Biochemist: A loop leucine flanked by aspartates marks this site on an anti-sigma factor antagonist from Streptomyces. The binder is an antibody Fv.

The target is: MSPSYAHAHTYRTRTCTVVEFHGEVDLDGIVEIGRQLDLATAPAAPAVVIDLSPATFVDCSGLSLLCRARRRVGERGGRLRLVCADRRVLRTLRASGLIDAFAPVPTVGEALGGLGPES

The starting design is: VH: EVQLVESGGGLVKPGGSLRLSCAASGFTFDYYKDHWVRQAPGKGLEWVSSILWDGLFIYYADSVKGRFTISRDNSGNSLFLQMNSLRVEDTAVYYCARRAYRYVGDGTTSFSFNWGQGTLVTVSS VL: QSVLTQTPSASGTPGQRVTISCSGSRSNIGGLRVYWFQQFPGAAPQLLIYRASERASGVPARFSGSKSDTSASLAISGLRSEDEAHYYCAAWDSSLNRLVFGGGTKVTVL

Backbone model:
Amino acid sequence: MSPSYAHAHTYRTRTCTVVEFHGEVDLDGIVEIGRQLDLATAPAAPAVVIDLSPATFVDCSGLSLLCRARRRVGERGGRLRLVCADRRVLRTLRASGLIDAFAPVPTVGEALGGLGPES
Amino acid sequence: EVQLVESGGGLVKPGGSLRLSCAASGFTFDYYKDHWVRQAPGKGLEWVSSILWDGLFIYYADSVKGRFTISRDNSGNSLFLQMNSLRVEDTAVYYCARRAYRYVGDGTTSFSFNWGQGTLVTVSS
Amino acid sequence: QSVLTQTPSASGTPGQRVTISCSGSRSNIGGLRVYWFQQFPGAAPQLLIYRASERASGVPARFSGSKSDTSASLAISGLRSEDEAHYYCAAWDSSLNRLVFGGGTKVTVL
């Protein structure tokens, strides 16, 4: 059976929208994931968590979508957090000078705590 | 029709410079990854450099790092390779290639990986 | 040296099946970014197979691709004289962050 094709799964918490990346994320999946990210970042003051944990691979194409989402959130006065523990994705972020901009955390729980403690 | 056309090749002495261009036409994709790939006479394909559509991710082969610079214009219609400090072993046909992906509007997707015709670079005394 | 290792040559008579192998690693062949290119003498390469097994538009069904975690295979069934060409496997390597090529396989039709 082929590796999982890339897709996004979006859900809301009380405080934010979570966009999960699934499968092998590259150019092949970029249009659908980009569409869901654009929807999640469209509101005023969006609160968004991008969760890379379900992805088995994320290349530079996927990382460029993160940059687009970060730019859109900044323009709208929102907040963005990135969940990533995969050493290869972290290496690419670091080599590209993006690690400090995203300040990724290893779990969704840590990302949600960073966006706001209200319950 | 999707087309990639290279230009700028020629004969140059070791230590010299050339700037290669690749004109892209017929593309309606927002997302693509561009490559320069070279082929020495009678040899296989050798990857040289890649650049993403937004210019944020750029990669070079170890053999050209520090000497070659890949770039693109903002429209994505032109791809460039600035080659400095050329060596005899850089002699090759240089191809540009574009991997692109498009949603075609009926729930299906279109994949392309197109190549130009190549431009010959000869480095010799 | 090529990151991907290909059989250097293969041959067959018209109508036979020819198989070309390409060995790599989990960081390249192990993913979905595996390609096969066909190159005729004096011409640019052309995409034949992507995602290791998907035929590009216009490619005859007699071409097929498959892979494991570390190797890829291209099969040409019903070999025809116009299939005489060089065939290159390629992949994006997630550890090296680069496109990697095999050394190529020359297919000869006897």

Structural biologist: Every structure and binding outcome here is computed, not measured. Binder residues carry HC or LC for heavy or light chain, and the rest are the target's, all numbered sequentially along each chain. Each trial modifies the reference, the best design so far.

Biochemist: Does binding survive HC Tyr32 to Ser, HC Arg99 to Glu and LC Leu96 to Arg?

Structural biologist: Yes, predicted binding is about the same, and the reference stays. HC Arg99 in CDR-H3 forms salt bridges with target Asp26 and Asp28, whereas glutamate keeps only the packing on Leu27. The other positions contribute little contact before or after, so those bridges seem dispensable in this combination.

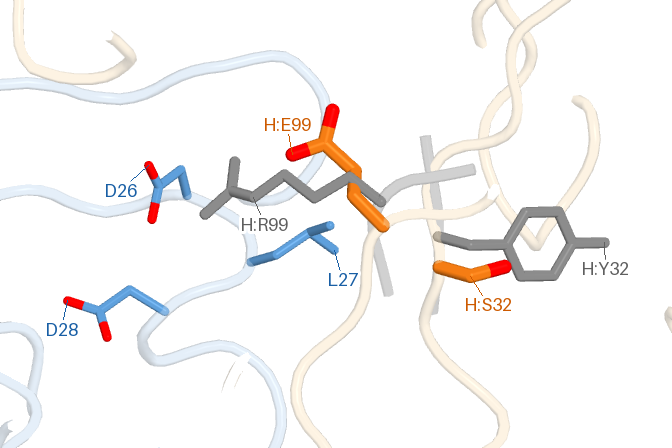
HC Arg99 to Glu and HC Tyr32 to Ser near Asp26, Leu27 and Asp28, with old side chains gray, new ones orange and target residues blue. Here and below, any dashes link polar atoms that lie close in one sampled model; the discussion ignores those that don't recur across predictions.

Biochemist: How does HC Asp54 to Pro with LC Arg51 to Lys stack up against the reference?

Structural biologist: Far behind in predicted binding. HC Asp54 hydrogen-bonds to target Ser64, while LC Arg51 lies against Tyr5 and pairs with Asp28. The variant cannot be placed reliably, but proline's side chain cannot make that hydrogen bond and may distort CDR-H2.

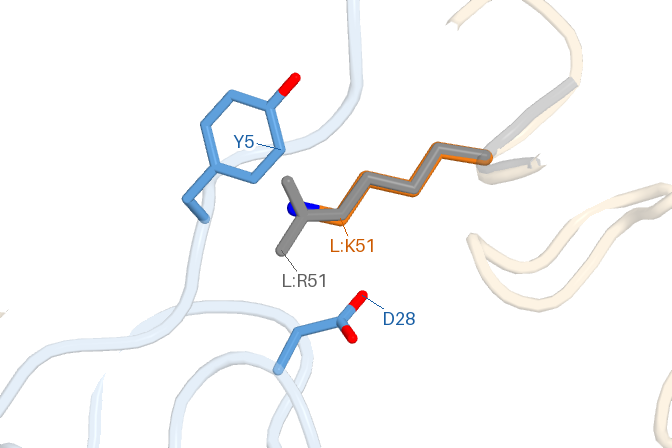
LC Arg51 to Lys, overlaid on the reference pose near target Tyr5 and Asp28.

Biochemist: Suppose I order HC Gly107 to Ser with HC Thr109 to Tyr. Should I expect better or worse binding?

Structural biologist: Much worse, by prediction, with no dependable pose. Neither original CDR-H3 residue holds a stable contact with the target, so the contacts don't explain it.

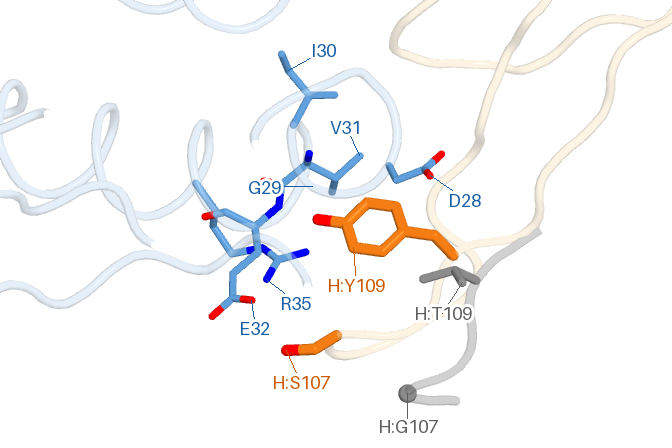
HC Gly107 to Ser and HC Thr109 to Tyr, overlaid on the reference pose near target Asp28, Val31 and Arg35.

Biochemist: Do HC Tyr59 to Leu, LC Leu32 to Ile and LC Arg33 to Phe raise, lower or preserve binding?

Structural biologist: They lower predicted binding sharply. In the reference, HC Tyr59 meets target Cys60, LC Leu32 rests against Pro3, Tyr5 and Glu24, and LC Arg33 bridges to Glu24 and Asp26. The new arrangement is uncertain, though phenylalanine plausibly suits that acidic patch poorly.

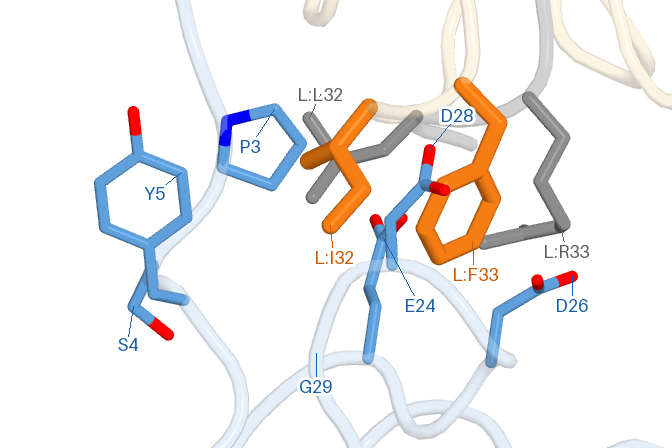
LC Arg33 to Phe and LC Leu32 to Ile near target Tyr5, Glu24 and Asp26.

Biochemist: Do HC Leu52 to Asn, HC Phe57 to Leu and LC Leu32 to Phe weaken or strengthen the grip?

Structural biologist: They greatly weaken the modelled grip, leaving no trustworthy placement. HC Leu52 covers target Cys60, and HC Phe57 spans Cys60, Leu63, Ser64, Ser96 and Leu98. More polar or smaller replacements may cover this largely nonpolar surface less well, although the bulkier LC residue could also matter.

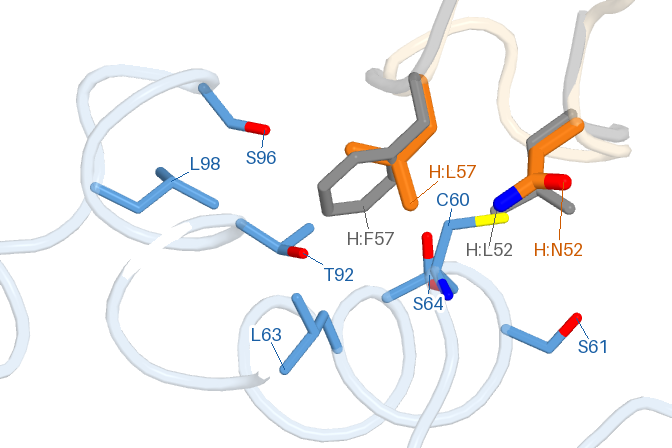
HC Phe57 to Leu and HC Leu52 to Asn, overlaid on the reference pose near target Cys60, Leu63 and Ser64.

Biochemist: Does binding survive LC Gly31 to Arg with LC Arg51 to His?

Structural biologist: Yes, and it is predicted to improve, making this the reference. LC Gly31 only grazes target Glu24; arginine reaches it with a salt bridge and lies against Phe57, despite the like charge of nearby Arg88. LC His51 trades the Asp28 salt bridge for hydrogen bonds to Tyr5 and Asp28. LC Arg33 loses its own bridge to Glu24. Either substitution could account for the gain.

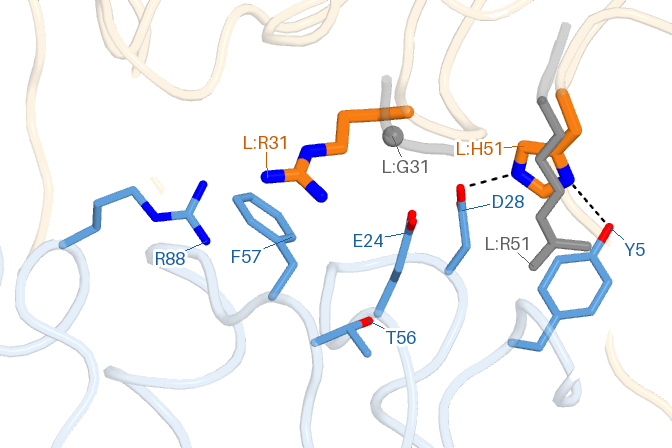
LC Arg51 to His and LC Gly31 to Arg near target Tyr5, Glu24, Asp28 and Phe57.

Biochemist: How does HC Lys33 to Gln with HC Tyr103 to Glu compare with the reference?

Structural biologist: It falls behind in predicted binding. HC Lys33 in CDR-H1 gives up its salt bridge to target Asp59, and glutamine instead contacts Leu27 and hydrogen-bonds to Ser61. HC position 103 goes from no stable contact to brushing Val31. The new contacts may not repay the lost charge pair in this setting.

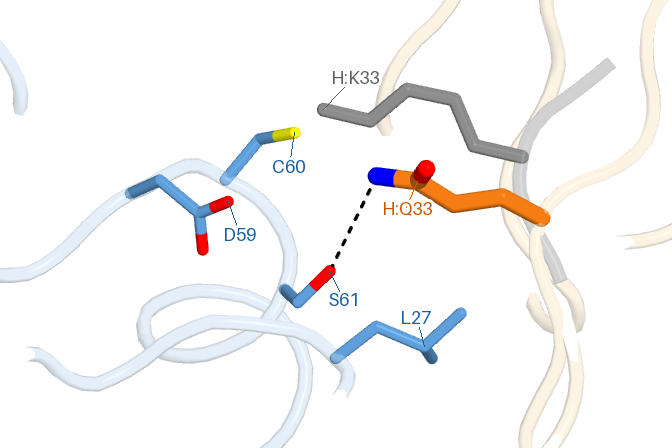
HC Lys33 to Gln near target Leu27, Asp59 and Ser61.

Biochemist: If I order HC Tyr59 to Ile, HC Tyr101 to Leu and LC Leu32 to Val, is that a better or worse binder?

Structural biologist: Far worse; expected binding drops and the pose is unresolved. HC Tyr101 normally covers target Leu27, Asp28 and Val31, HC Tyr59 meets Cys60, and LC Leu32 meets Ser4. Shrinking them all together may loosen the fit.

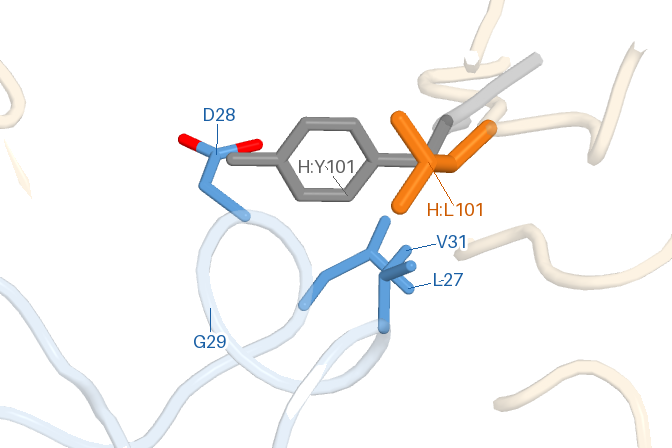
HC Tyr101 to Leu near target Leu27, Asp28 and Val31.

Biochemist: Tell me whether HC Tyr101 to Gly with HC Tyr103 to Glu raises, lowers or preserves binding.

Structural biologist: It raises predicted binding greatly and becomes the reference. Glycine surrenders the ring's packing and only skims target Leu27 and Ile30. However, HC Glu103 lies against Val31 and forms a salt bridge with Arg35, where tyrosine has no lasting contact. HC Arg102 also gains a bridge to Asp28, HC Val104 reaches Tyr5, and HC Phe29 reaches Val31. The same glutamate hardly engages while HC Tyr101 is present, so glycine may let CDR-H3 settle differently.

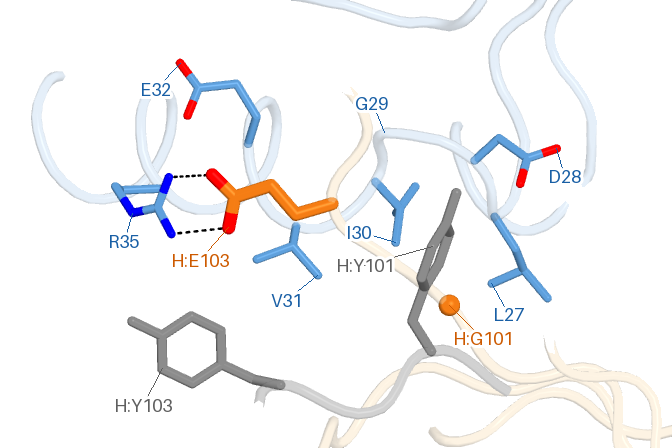
HC Tyr101 to Gly and HC Tyr103 to Glu near target Leu27, Val31 and Arg35.

Biochemist: Is the grip stronger or weaker with HC Arg99 to Gly, HC Ser110 to Arg and LC Glu54 to Lys?

Structural biologist: Much weaker, as modelled. HC position 99 loses its bridge to target Asp28 and most of its contact with Leu27, and the recent gains at HC Phe29, HC Arg102 and HC Val104 vanish. LC Lys54 adds packing and a hydrogen bond to Tyr5, while HC position 110 stays unengaged. No single substitution can be blamed.

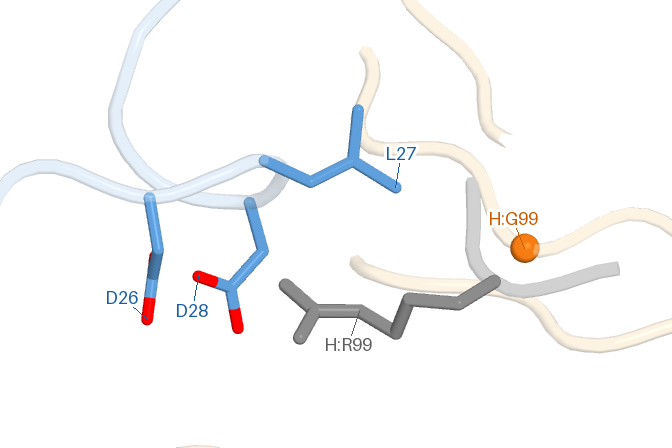
HC Arg99 to Gly near target Asp26, Leu27 and Asp28.

Biochemist: Does binding come through HC Lys33 to Gln, HC Arg99 to Gly and LC Glu54 to Lys intact?

Structural biologist: Yes, and computed binding improves, so all are carried forward. The replaced HC residues lose their bridges to target Asp59 and Asp28, and the same recent gains vanish again. In exchange, LC Lys54 meets Tyr5, HC Tyr31 reaches Gly34, HC Trp53 reaches Leu65, and HC Thr109 reaches Val31. Broader packing may be compensating. This differs from the previous variant only in having HC Gln33 and keeping HC Ser110, and either could explain the contrast.

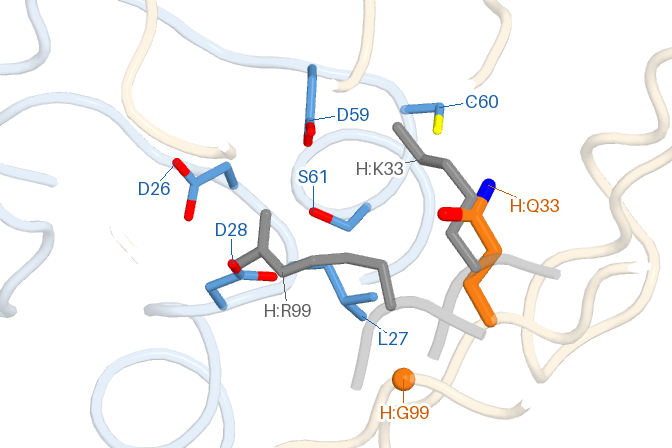
HC Lys33 to Gln and HC Arg99 to Gly near target Leu27, Asp28 and Asp59.

Biochemist: Where do HC Trp53 to Asn, HC Leu56 to Glu and HC Phe111 to Leu stand against that reference?

Structural biologist: Far behind in the predictions, without a reliable pose. HC Trp53 spans target Leu27, Ser61, Ser64 and Leu65, HC Leu56 meets Cys67, and HC Phe111 covers Leu27 and Asp28. Removing the rings and putting a charge beside Cys67 probably undermines hydrophobic packing.

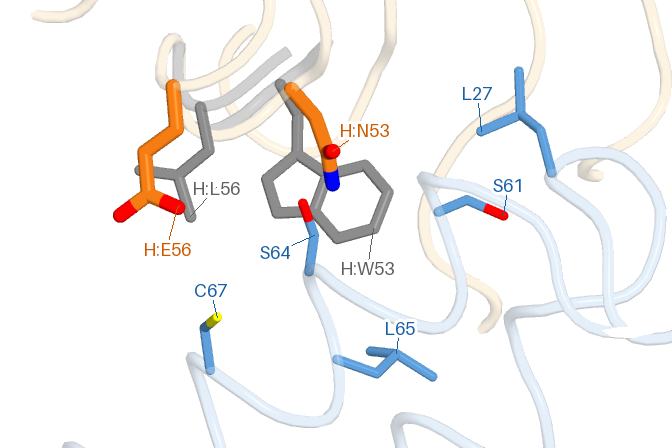
HC Trp53 to Asn and HC Leu56 to Glu, overlaid on the reference pose near target Leu27, Leu65 and Cys67.

Biochemist: I'm weighing an order for HC Tyr31 to Pro with LC Ser94 to Val. Better or worse?

Structural biologist: Worse; predicted binding drops. HC Tyr31 lies across target Ile30, Val31, Gly34 and Leu65, but proline reaches only Ile30, and HC Trp53 loses Leu27. LC Val94 meets Phe57 as serine does, so reduced coverage of the helices is the likelier cause.

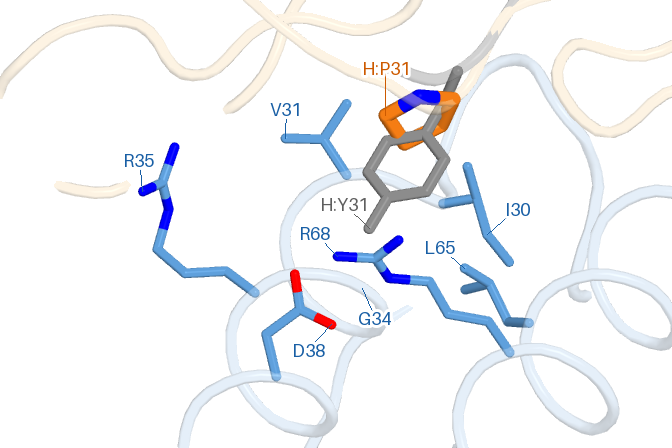
HC Tyr31 to Pro near target Ile30, Val31, Gly34 and Leu65.

Biochemist: Is binding raised, lowered or preserved by LC Arg31 to Gly, LC His51 to Arg and LC Lys54 to Glu?

Structural biologist: Greatly lowered, by prediction. Restoring the starting LC removes the contacts of LC Arg31 with target Glu24 and Phe57, and LC Glu54 scarcely reaches Tyr5. LC Arg51 forms a salt bridge to Asp26 where histidine hydrogen-bonds, but LC Arg33 loses its bridge to Asp28. The LC substitutions in the reference therefore appear valuable as a group.

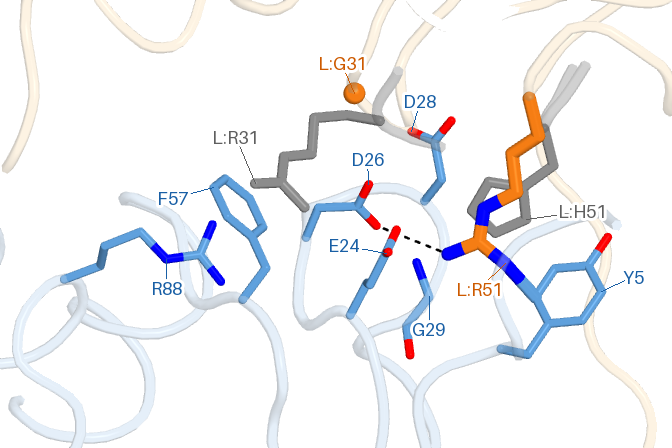
LC His51 to Arg and LC Arg31 to Gly near target Tyr5, Glu24, Asp26 and Phe57.

Biochemist: Does HC Gln33 to Trp with LC Arg33 to Phe tighten or loosen the grip?

Structural biologist: It loosens the predicted grip considerably. Tryptophan rests against target Leu27 and Cys60, where glutamine makes little contact. But LC Arg33 runs along Asp26, Leu27 and Asp28, pairing with Asp28, and phenylalanine keeps only Asp26. Added bulk apparently cannot replace that fit to the acidic loop.

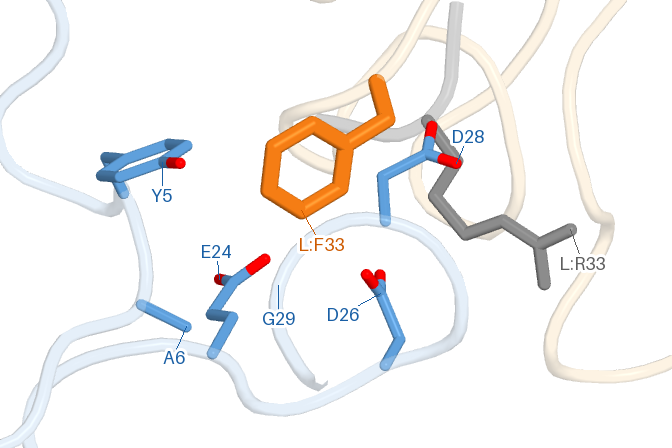
LC Arg33 to Phe near target Glu24, Asp26 and Asp28, with the old binder overlaid on the new pose.

Biochemist: Does binding survive HC Tyr32 to Lys with LC Arg33 to Pro?

Structural biologist: No, it is predicted to weaken severely, and the placement is uncertain. HC Tyr32 only brushes target Leu27, so suspicion falls on LC Pro33, which cannot form a salt bridge with Asp28 and may bend CDR-L1.

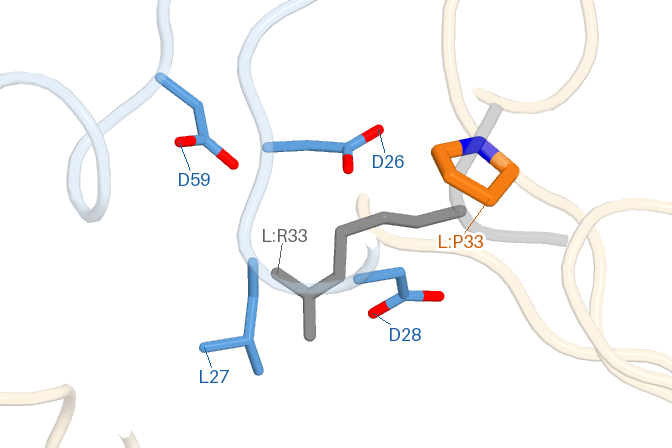
LC Arg33 to Pro, overlaid on the reference pose near target Asp26, Leu27 and Asp28.

Biochemist: How do HC Tyr31 to Phe, HC Gln33 to Arg and HC Glu103 to Pro stack up?

Structural biologist: Far behind the reference in computed binding. HC Arg33 gains a salt bridge to target Asp59, but HC Pro103 loses the one to Arg35, and HC Phe31 no longer reaches Gly34. LC Leu32 also slips off Tyr5 and Glu24. Regaining Asp59 seems too little to offset these losses.

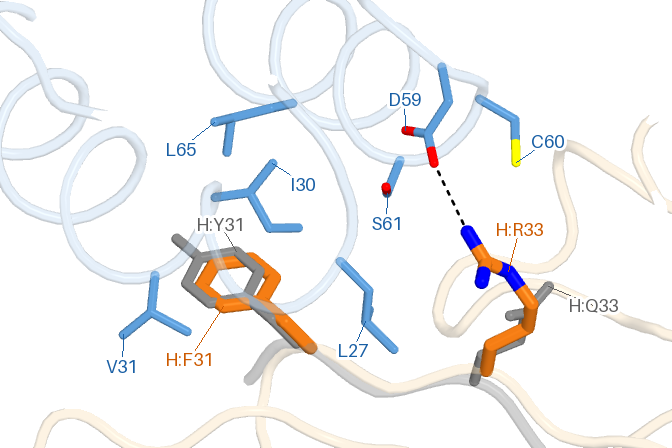
HC Tyr31 to Phe and HC Gln33 to Arg near target Leu27, Ile30, Val31 and Asp59.

Biochemist: Which design is best overall?

Structural biologist: The one carrying HC Gln33, HC Gly99, HC Gly101, HC Glu103, LC Arg31, LC His51 and LC Lys54. It is predicted to bind far better than the start, with a confidently modelled interface.

Its sequence is: VH: EVQLVESGGGLVKPGGSLRLSCAASGFTFDYYQDHWVRQAPGKGLEWVSSILWDGLFIYYADSVKGRFTISRDNSGNSLFLQMNSLRVEDTAVYYCARGAGREVGDGTTSFSFNWGQGTLVTVSS VL: QSVLTQTPSASGTPGQRVTISCSGSRSNIGRLRVYWFQQFPGAAPQLLIYHASKRASGVPARFSGSKSDTSASLAISGLRSEDEAHYYCAAWDSSLNRLVFGGGTKVTVL

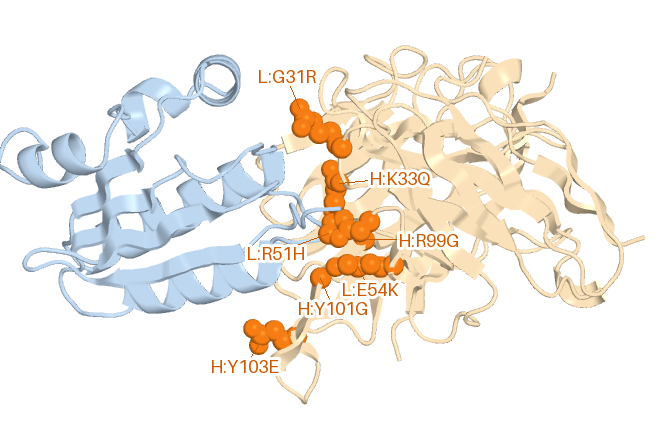
The final complex, with the target pale blue, the binder pale orange and side chains that differ from the start as orange spheres.

Biochemist: What does this target want from a binder?

Structural biologist: On the helices, the predictions favor aromatic and nonpolar cover: HC Tyr31 over Ile30 and Val31, HC Trp53 between Leu27 and Leu65, and HC Leu52, HC Leu56 and HC Phe57 along the stretch from Cys60 to Cys67. Acidic partners complete it, with HC Asp54 at Ser64 and HC Glu103 at Arg35, the latter alongside glycine at HC position 101.

At the acidic loop, they favor LC Arg31 for Glu24, LC Arg33 for Asp28, hydrogen bonds from LC Tyr35 and LC His51, and the ring of HC Phe111 over Leu27. LC Leu32 and LC Lys54 cover nearby Tyr5.

They disfavor combinations that replace LC Arg33, strip the CDR-H2 aromatics or put proline at contact positions. Salt bridges from HC positions 33 and 99 can be spared in some settings. Since every trial combines substitutions, these preferences are firmer for groups than for single residues.